# A nanobody against a Spirosoma transcriptional regulator

The target was a transcriptional regulator from Spirosoma, or possibly one domain of it.

Target sequence: MSYDPHDRFRAAVRQLCRLPDTASALDITQAFVEVRTEMHCLLDSVEDDDVVPYIPAGRLVEEICKTELVAYLEGDDSALWRLRNKVKQAAKLLP

Starting nanobody: QVKLEESGGGLVQAGRSLRLSCAASEHTFGYWAMGWFRQAPGKERESVAVIKIRSGGISYADSVKGRFTISRDNAKKTLYLQMNSLKPEDTAVYYCAAIRLGFEWYESWGQGTQVTVSS

Predicted starting complex, target first:
């Protein structure tokens, strides 16, 4: 029951954040790709005159992709904790 | 990636107007949005006004609604920000940005132009 783009995005965030510590890098990456995909869908769904409040969340998700995800894939295991926290922060930035 | 160049900043008295321009090196028809952002000393960069490229829909920060107008001229590949009723709180470096969505989110930024509003 996730027809609302806001609910879909938040569900993707929860899925990423609830993966077990034993999850593979592939599982983490796929879950993050879903977060990013749902953010893009949400941005496309926002009413034209209400876009500005969503920009900070969109930019943060893209920053995570370029920074914490890369660090995690390069072997910095502590980056996973930062990635999850920042994805939750992106959800809180939504109006 | 498109290259962006801002112009039109300067020092003005409160209550007066400025018009900023952002020249793009190529058409931005494939982009999701273009917009103006600003950063005051000691503050984080904030969105000011955004225009969605396909729909033409426009969104403003609450602090500038009714005073600022974003527009574009596709033939000239130029984005504008008309800033009326300027306040000292509008003092900032103003940046033009183009945002591409799709497979990846891409941001292109200009170098910024300083706007200083004296009381």
């Amino acid at each position: 029951m996730s027809y609302d783009p806001h609910d879909r995005f938040r569900a993707a965030v929860r899925q990423l954040c609830r993966l077990p510590d034993t999850a593979s890098a592939l599982d983490i990456t796929q879950a993050f790709v879903e977060v990013r995909t749902e953010m893009h869908c949400l941005l496309d769904s926002v009413e034209d005159d209400d876009v500005v409040p969503y920009i900070p969340a969109g930019r943060l998700v893209e920053e995570i992709c370029k920074t914490e995800l890369v660090a995690y894939l390069e072997g910095d295991d502590s980056a996973l904790w930062r990635l999850r926290n920042k994805v939750k922060q992106a959800a809180k930035l939504l109006p | 990636q498109v290259k962006l160049e801002e112009s039109g900043g300067g020092l003005v008295q409160a209550g007066r107007s400025l018009r900023l321009s952002c020249a793009a090196s190529e058409h931005t028809f494939g982009y999701w949005a273009m917009g103006w952002f600003r950063q005051a000393p000691g503050k984080e960069r904030e969105s000011v006004a955004v225009i969605k490229i396909r729909s033409g829909g426009i969104s403003y920060a609450d602090s500038v609604k009714g005073r600022f107008t974003i527009s574009r001229d596709n033939a000239k590949k130029t984005l504008y920000l008309q800033m009326n009723s300027l306040k000292p709180e509008d003092t900032a470096v103003y940046y033009c940005a183009a945002i591409r969505l799709g497979f990846e989110w891409y941001e292109s930024w200009g170098q910024g132009t300083q706007v200083t509003v004296s009381s």

The site comprised a helical stretch from target Arg36 to Asp44, an acidic loop from Val46 to Asp50, and further helical residues from Val51 to Glu62. Both chains are numbered sequentially, without an antibody numbering scheme. All structures and binding effects described here were computed rather than measured, and may be mistaken. Each design was made from the best design so far and compared with it.

1. Lys52Arg with Ile99Val gave much lower predicted affinity. Binder Lys52, in CDR2, had formed a salt bridge with target Asp48 and lain against Val51, while Ile99 in CDR3 only grazed target Ile55. Both mutations were chemically conservative, but the variant could not be placed reliably on the target, leaving the cause unresolved. Neither was kept.

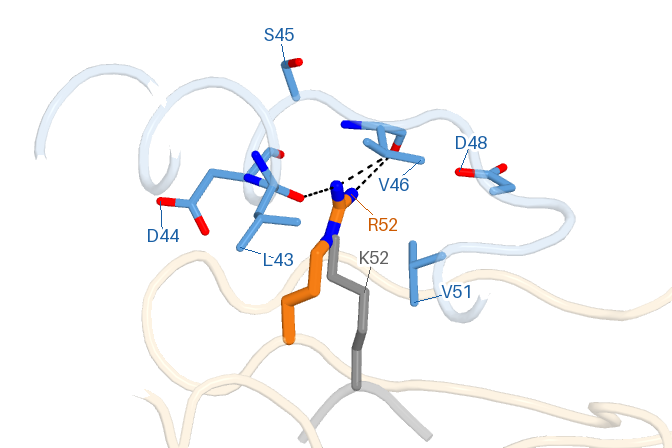
Lys52Arg near target Val46, Asp48 and Val51, with the old side chain in gray, the new one in orange and target residues in blue. Throughout, dashed lines are the polar contacts of just the one model drawn; the text goes by what most predictions agree on, which may be fewer bonds.

2. Glu104Lys and Trp105Arg together were strongly disfavored by the calculation and were dropped. In CDR3, Glu104 had hardly reached target Arg36, but Trp105 had spread across target His40, Leu43, Gly58, Arg59 and Glu62. No dependable complex emerged. Losing the broad indole surface, or adding positive charge near the target's arginines, could have been responsible.

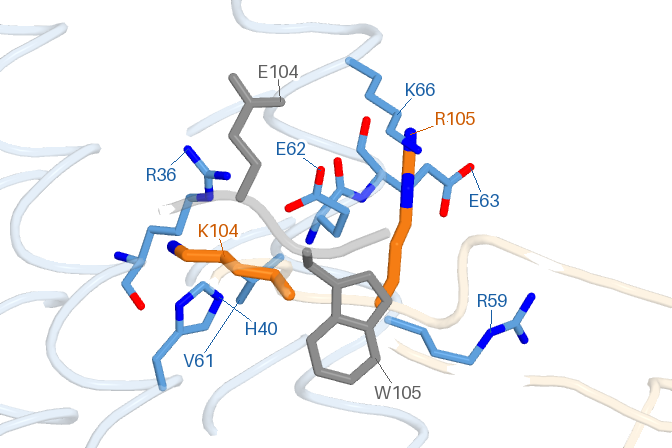
Trp105Arg and Glu104Lys, laid onto the earlier design's pose, with target Arg36, His40, Arg59 and Glu62.

3. The pair Gly57Arg and Ile58Leu was expected to hurt binding and was set aside. Both CDR2 residues had skimmed target Asp48, and Ile58 also Asp49. Arginine might seem suited to this acidic loop, yet the variant's placement was uncertain. Glycine permits backbone shapes that other residues resist, so its loss may have outweighed any attraction.

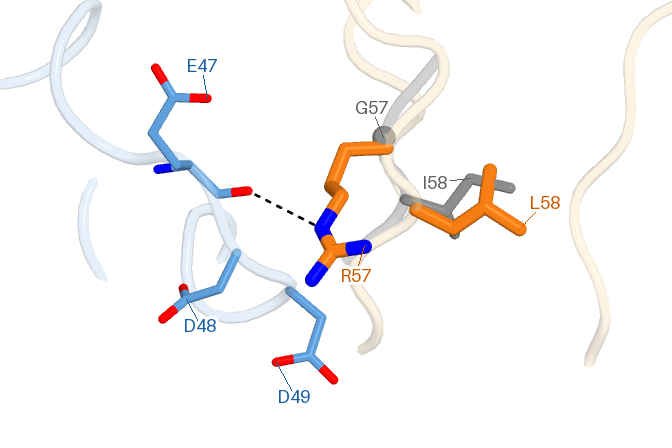
Gly57Arg and Ile58Leu beside target Glu47, Asp48 and Asp49.

4. Ser55Gly plus Leu101Thr underperformed badly in silico, yielding no trustworthy pose, and was discarded. Binder Ser55 in CDR2 had hydrogen-bonded to target Asp48, and Leu101 in CDR3 had rested on target His40 and Leu43. One mutation removed the bonding hydroxyl and the other shortened a nonpolar side chain, so either could explain the result.

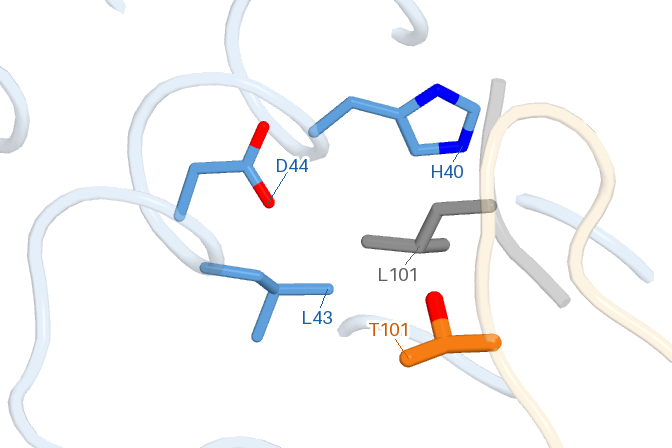
Leu101Thr with target His40, Leu43 and Asp44.

5. Ile58Thr was predicted to be helpful and became part of the best design so far. Like isoleucine, threonine made only glancing contact with target Asp48 and Asp49. Elsewhere, binder Ser47 lost touch with target Val52, and binder Lys52 kept its salt bridge to Asp48 but no longer nestled against it. These contacts did not explain the gain, although a small polar residue may be more comfortable beside an acidic loop.

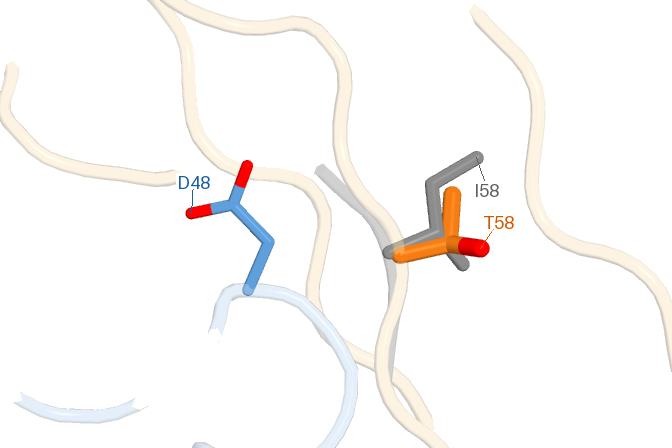
Ile58Thr next to target Asp48.

6. With Gly57Thr, predicted affinity was far lower, so glycine stayed. Binder Gly57 had merely brushed target Asp48, and the threonine variant had no well-defined binding position. This single mutation showed that a residue with little contact could still matter, perhaps because a branched side chain distorted or crowded the CDR2 turn.

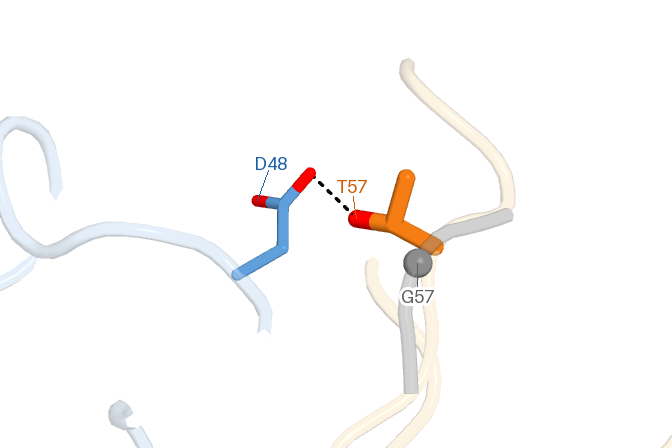
Gly57Thr next to target Asp48.

7. Phe103Gly was predicted to be harmless, scoring about level with the best design so far, and was not adopted. Binder Phe103 in CDR3 had hydrogen-bonded to target Arg36 through its backbone, whereas glycine only approached that residue. Apparently neither the bond nor the aromatic ring was essential.

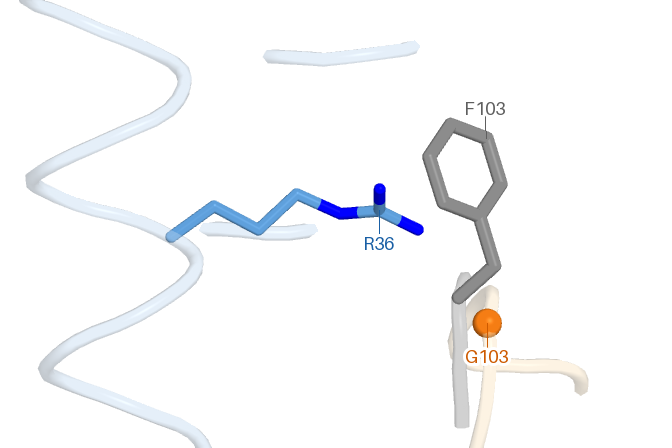
Phe103Gly near target Arg36.

8. Trp32Phe combined with Val50Met was expected to hurt considerably and was rejected. Trp32 in CDR1 had covered target Leu43, Val51 and Ile55 and hydrogen-bonded to Asp44, while Val50 in CDR2 met target Val52. The new complex was too uncertain to interpret. Phenylalanine offers a smaller ring with no hydrogen-bond donor, and the longer methionine may have fitted poorly.

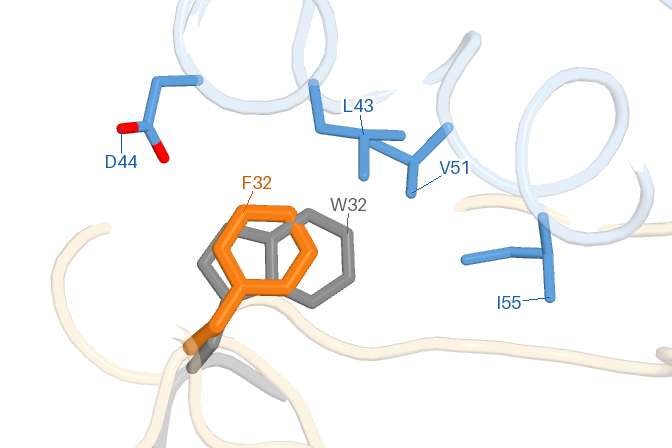
Trp32Phe among target Leu43, Asp44, Val51 and Ile55.

9. Gly57Asn and Ser59Gln were heavily disfavored by the calculation, and neither was retained. Gly57 had been at the fringe of target Asp48, but binder Ser59 in CDR2 had sat snugly against target Asp49, Val51 and Val52, hydrogen-bonding to their backbone. No reliable pose was found. Glutamine may have been too long for that niche, though replacing Gly57 could have sufficed.

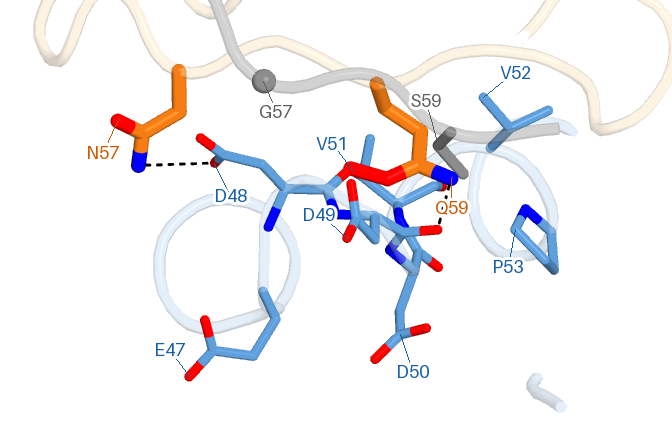
Ser59Gln and Gly57Asn along the target segment from Glu47 to Pro53.

10. For Ser55Asn with Ser59Arg, predicted affinity was again much lower, and both serines were kept. Their hydrogen bonds to target Asp48 and to the neighboring backbone had no clear successors, since the variant lacked a credible pose. Both replacements can donate hydrogen bonds, which suggests that size and geometry mattered more here than polarity alone.

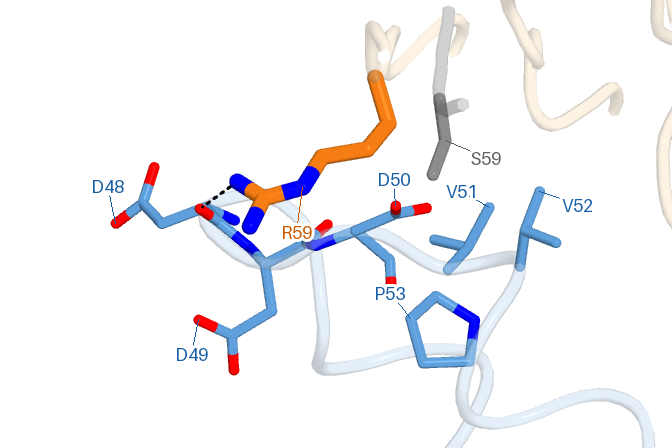
Ser59Arg beside target Asp48, Asp49, Val51 and Val52.

11. Ala33Ile together with Phe103Gly outperformed the best design so far in silico, and both were carried forward. Binder Ala33 in CDR1 had made no consistent contact, but isoleucine reached target Ile55, which binder Trp32 now left. Binder Ser47 regained target Val52, binder Val50 met target Val51, and binder Lys52 hydrogen-bonded to the backbone of target Val46. Gly103 again only skirted target Arg36. Since Phe103Gly alone had been neutral, the gain probably came from Ile33 filling space against a hydrophobic patch.

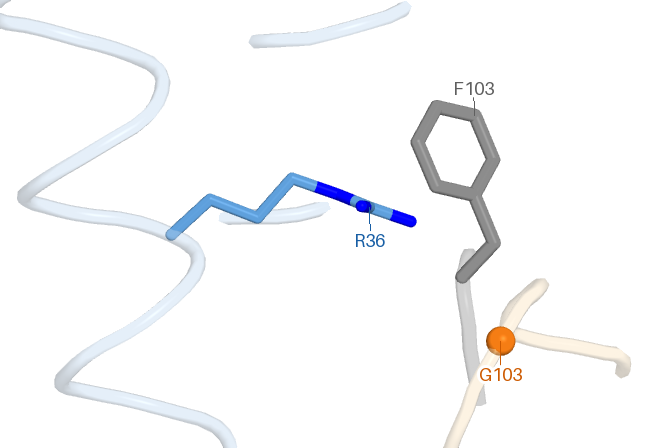
Phe103Gly with target Arg36.

12. Lys52Arg with Arg54Ser gave higher predicted affinity, and both mutations were retained. Binder Arg52 preserved lysine's salt bridge and close contact with target Asp48 and its hydrogen bond to the Val46 backbone, but gave up Val51. Position 54 in CDR2 had no lasting contact before or after. Arginine's flat guanidinium group suits a carboxylate, but the contacts did not reveal which mutation helped. The poor result in design 1 thus seemed to reflect Ile99Val or the earlier sequence context.

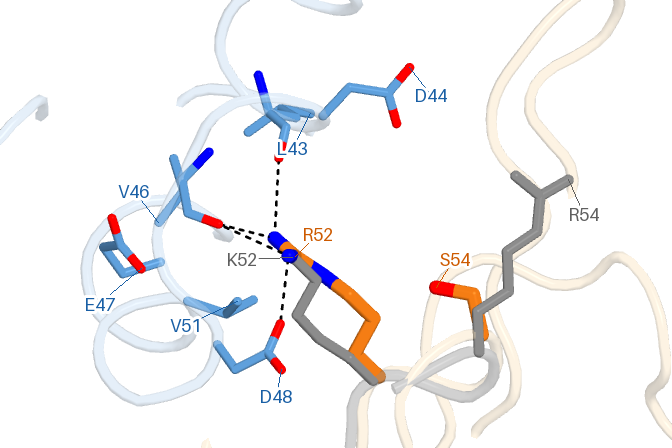
Lys52Arg and Arg54Ser, shown with target Val46, Asp48 and Val51.

13. Ser59Phe was predicted to be very harmful and was abandoned. Phenylalanine still touched target Val52 but lost serine's backbone hydrogen bonds and its fit against Asp49 and Val51. Binder Trp32 and Ile99 gained contact with target Ile55, while binder Phe37 and Val50 lost it, and Val50 also left target Val51. Along with the glutamine and arginine variants, this suggested that the niche needed a compact hydrogen-bonding side chain.

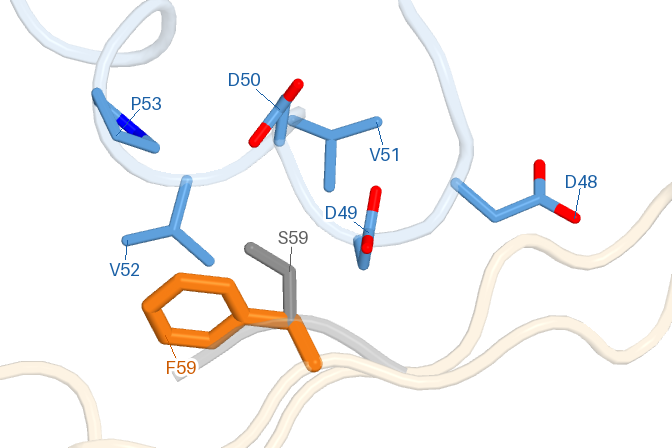
Ser59Phe against target Asp49, Val51 and Val52.

14. Trp32Tyr plus Arg52Lys underperformed by a wide margin in silico and was not kept. Binder Tyr32 retained tryptophan's contacts with target Leu43 and Val51 and added a hydrogen bond to the Leu43 backbone. Binder Lys52 reproduced arginine's interactions with target Val46 and Asp48, while binder Leu101 lost target His40. These modest changes hardly accounted for so large a drop, and the blame could not be divided.

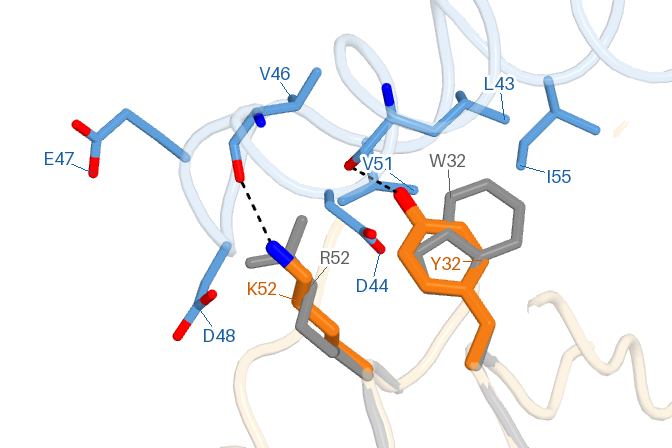
Arg52Lys and Trp32Tyr with target Leu43, Val46, Asp48 and Val51.

15. Ser55Phe and Leu101Val were expected to hurt binding severely and were discarded. Binder Ser55 had hydrogen-bonded to target Asp48, and Leu101 had by now lain across target His40, Leu43 and Asp44. The variant's pose was unreliable. Phenylalanine cannot replace the hydroxyl's bond, and valine, like threonine earlier, may have lacked leucine's reach.

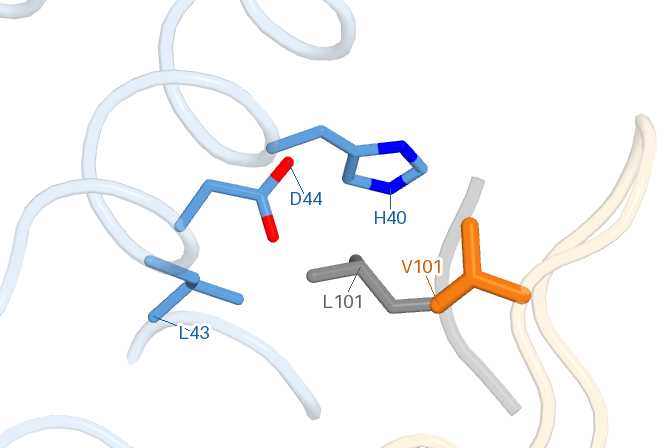
Leu101Val, laid onto the earlier design's pose, with target His40, Leu43 and Asp44.

16. Arg52Tyr was strongly disfavored by the calculation, so arginine remained. Binder Arg52 had engaged both the side chain of target Asp48 and the backbone of Val46, whereas the tyrosine variant found no convincing position. An uncharged ring cannot form the salt bridge, and tolerance of both lysine and arginine pointed to a need for a long, positive side chain.

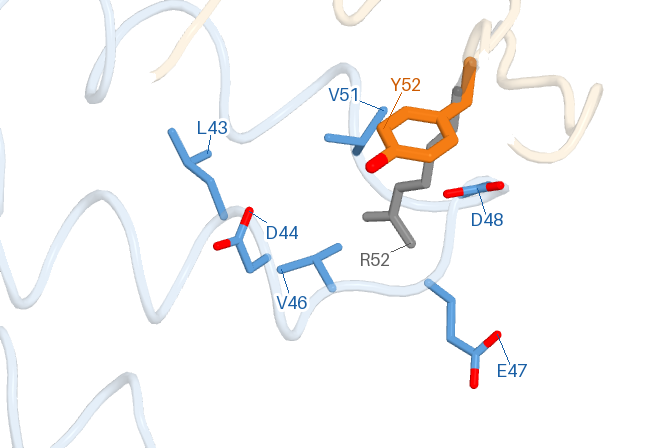
Arg52Tyr facing target Val46, Glu47 and Asp48.

17. Arg52Asn with Gly57Ser had far lower predicted affinity and was rejected. Binder Asn52 only grazed target Asp48 and Val52, forfeiting the salt bridge and the bond to Val46. Ser57 went beyond glycine's faint contact by hydrogen-bonding to the backbone of target Asp49. However, binder Ser47 lost target Val52, and binder Val50 and Ser59 lost target Val51. The new bond evidently could not offset the damage, which may have come from either mutation.

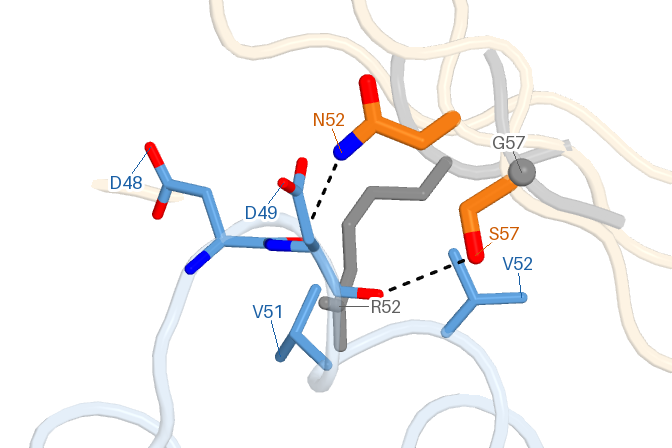
Arg52Asn and Gly57Ser, with the old binder laid onto the new pose, near target Asp48, Asp49, Val51 and Val52.

The best design overall was design 12, carrying Ala33Ile, Lys52Arg, Arg54Ser, Ile58Thr and Phe103Gly. Its interface was modelled with confidence, and it far outperformed the starting nanobody in silico.

Final nanobody: QVKLEESGGGLVQAGRSLRLSCAASEHTFGYWIMGWFRQAPGKERESVAVIRISSGGTSYADSVKGRFTISRDNAKKTLYLQMNSLKPEDTAVYYCAAIRLGGEWYESWGQGTQVTVSS

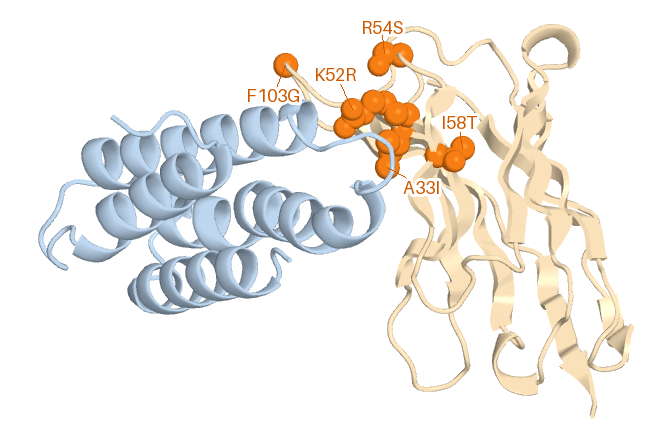
The whole final complex, with the target in pale blue, the binder in pale orange and side chains that differ from the start as orange spheres.

At the target's acidic loop, the predictions favored a long, positive side chain at binder position 52, reaching target Asp48 and the Val46 backbone. Binder Ser55 also bonded to Asp48, and a small hydroxyl at binder position 59 suited the backbone of target Asp49, Val51 and Val52. Glycine was preferred at binder position 57, and threonine over isoleucine at 58.

Over the helices, the predictions favored nonpolar coverage: binder Trp32 on target Leu43 and Val51, binder Ile33 and Phe37 on target Ile55, and binder Val50 on target Val51, Val52 and Ile55. Binder Leu101 and Trp105 covered target His40 and Leu43, while binder Glu107, never varied, formed a salt bridge with target Arg59. The ring at binder position 103 was dispensable.

The changes to avoid, by these predictions, were an uncharged residue at binder position 52, a side chain at 57 and bulk at 59. Replacing binder Trp32, Ser55, Leu101 or Trp105 also looked risky, although each was changed only alongside another mutation.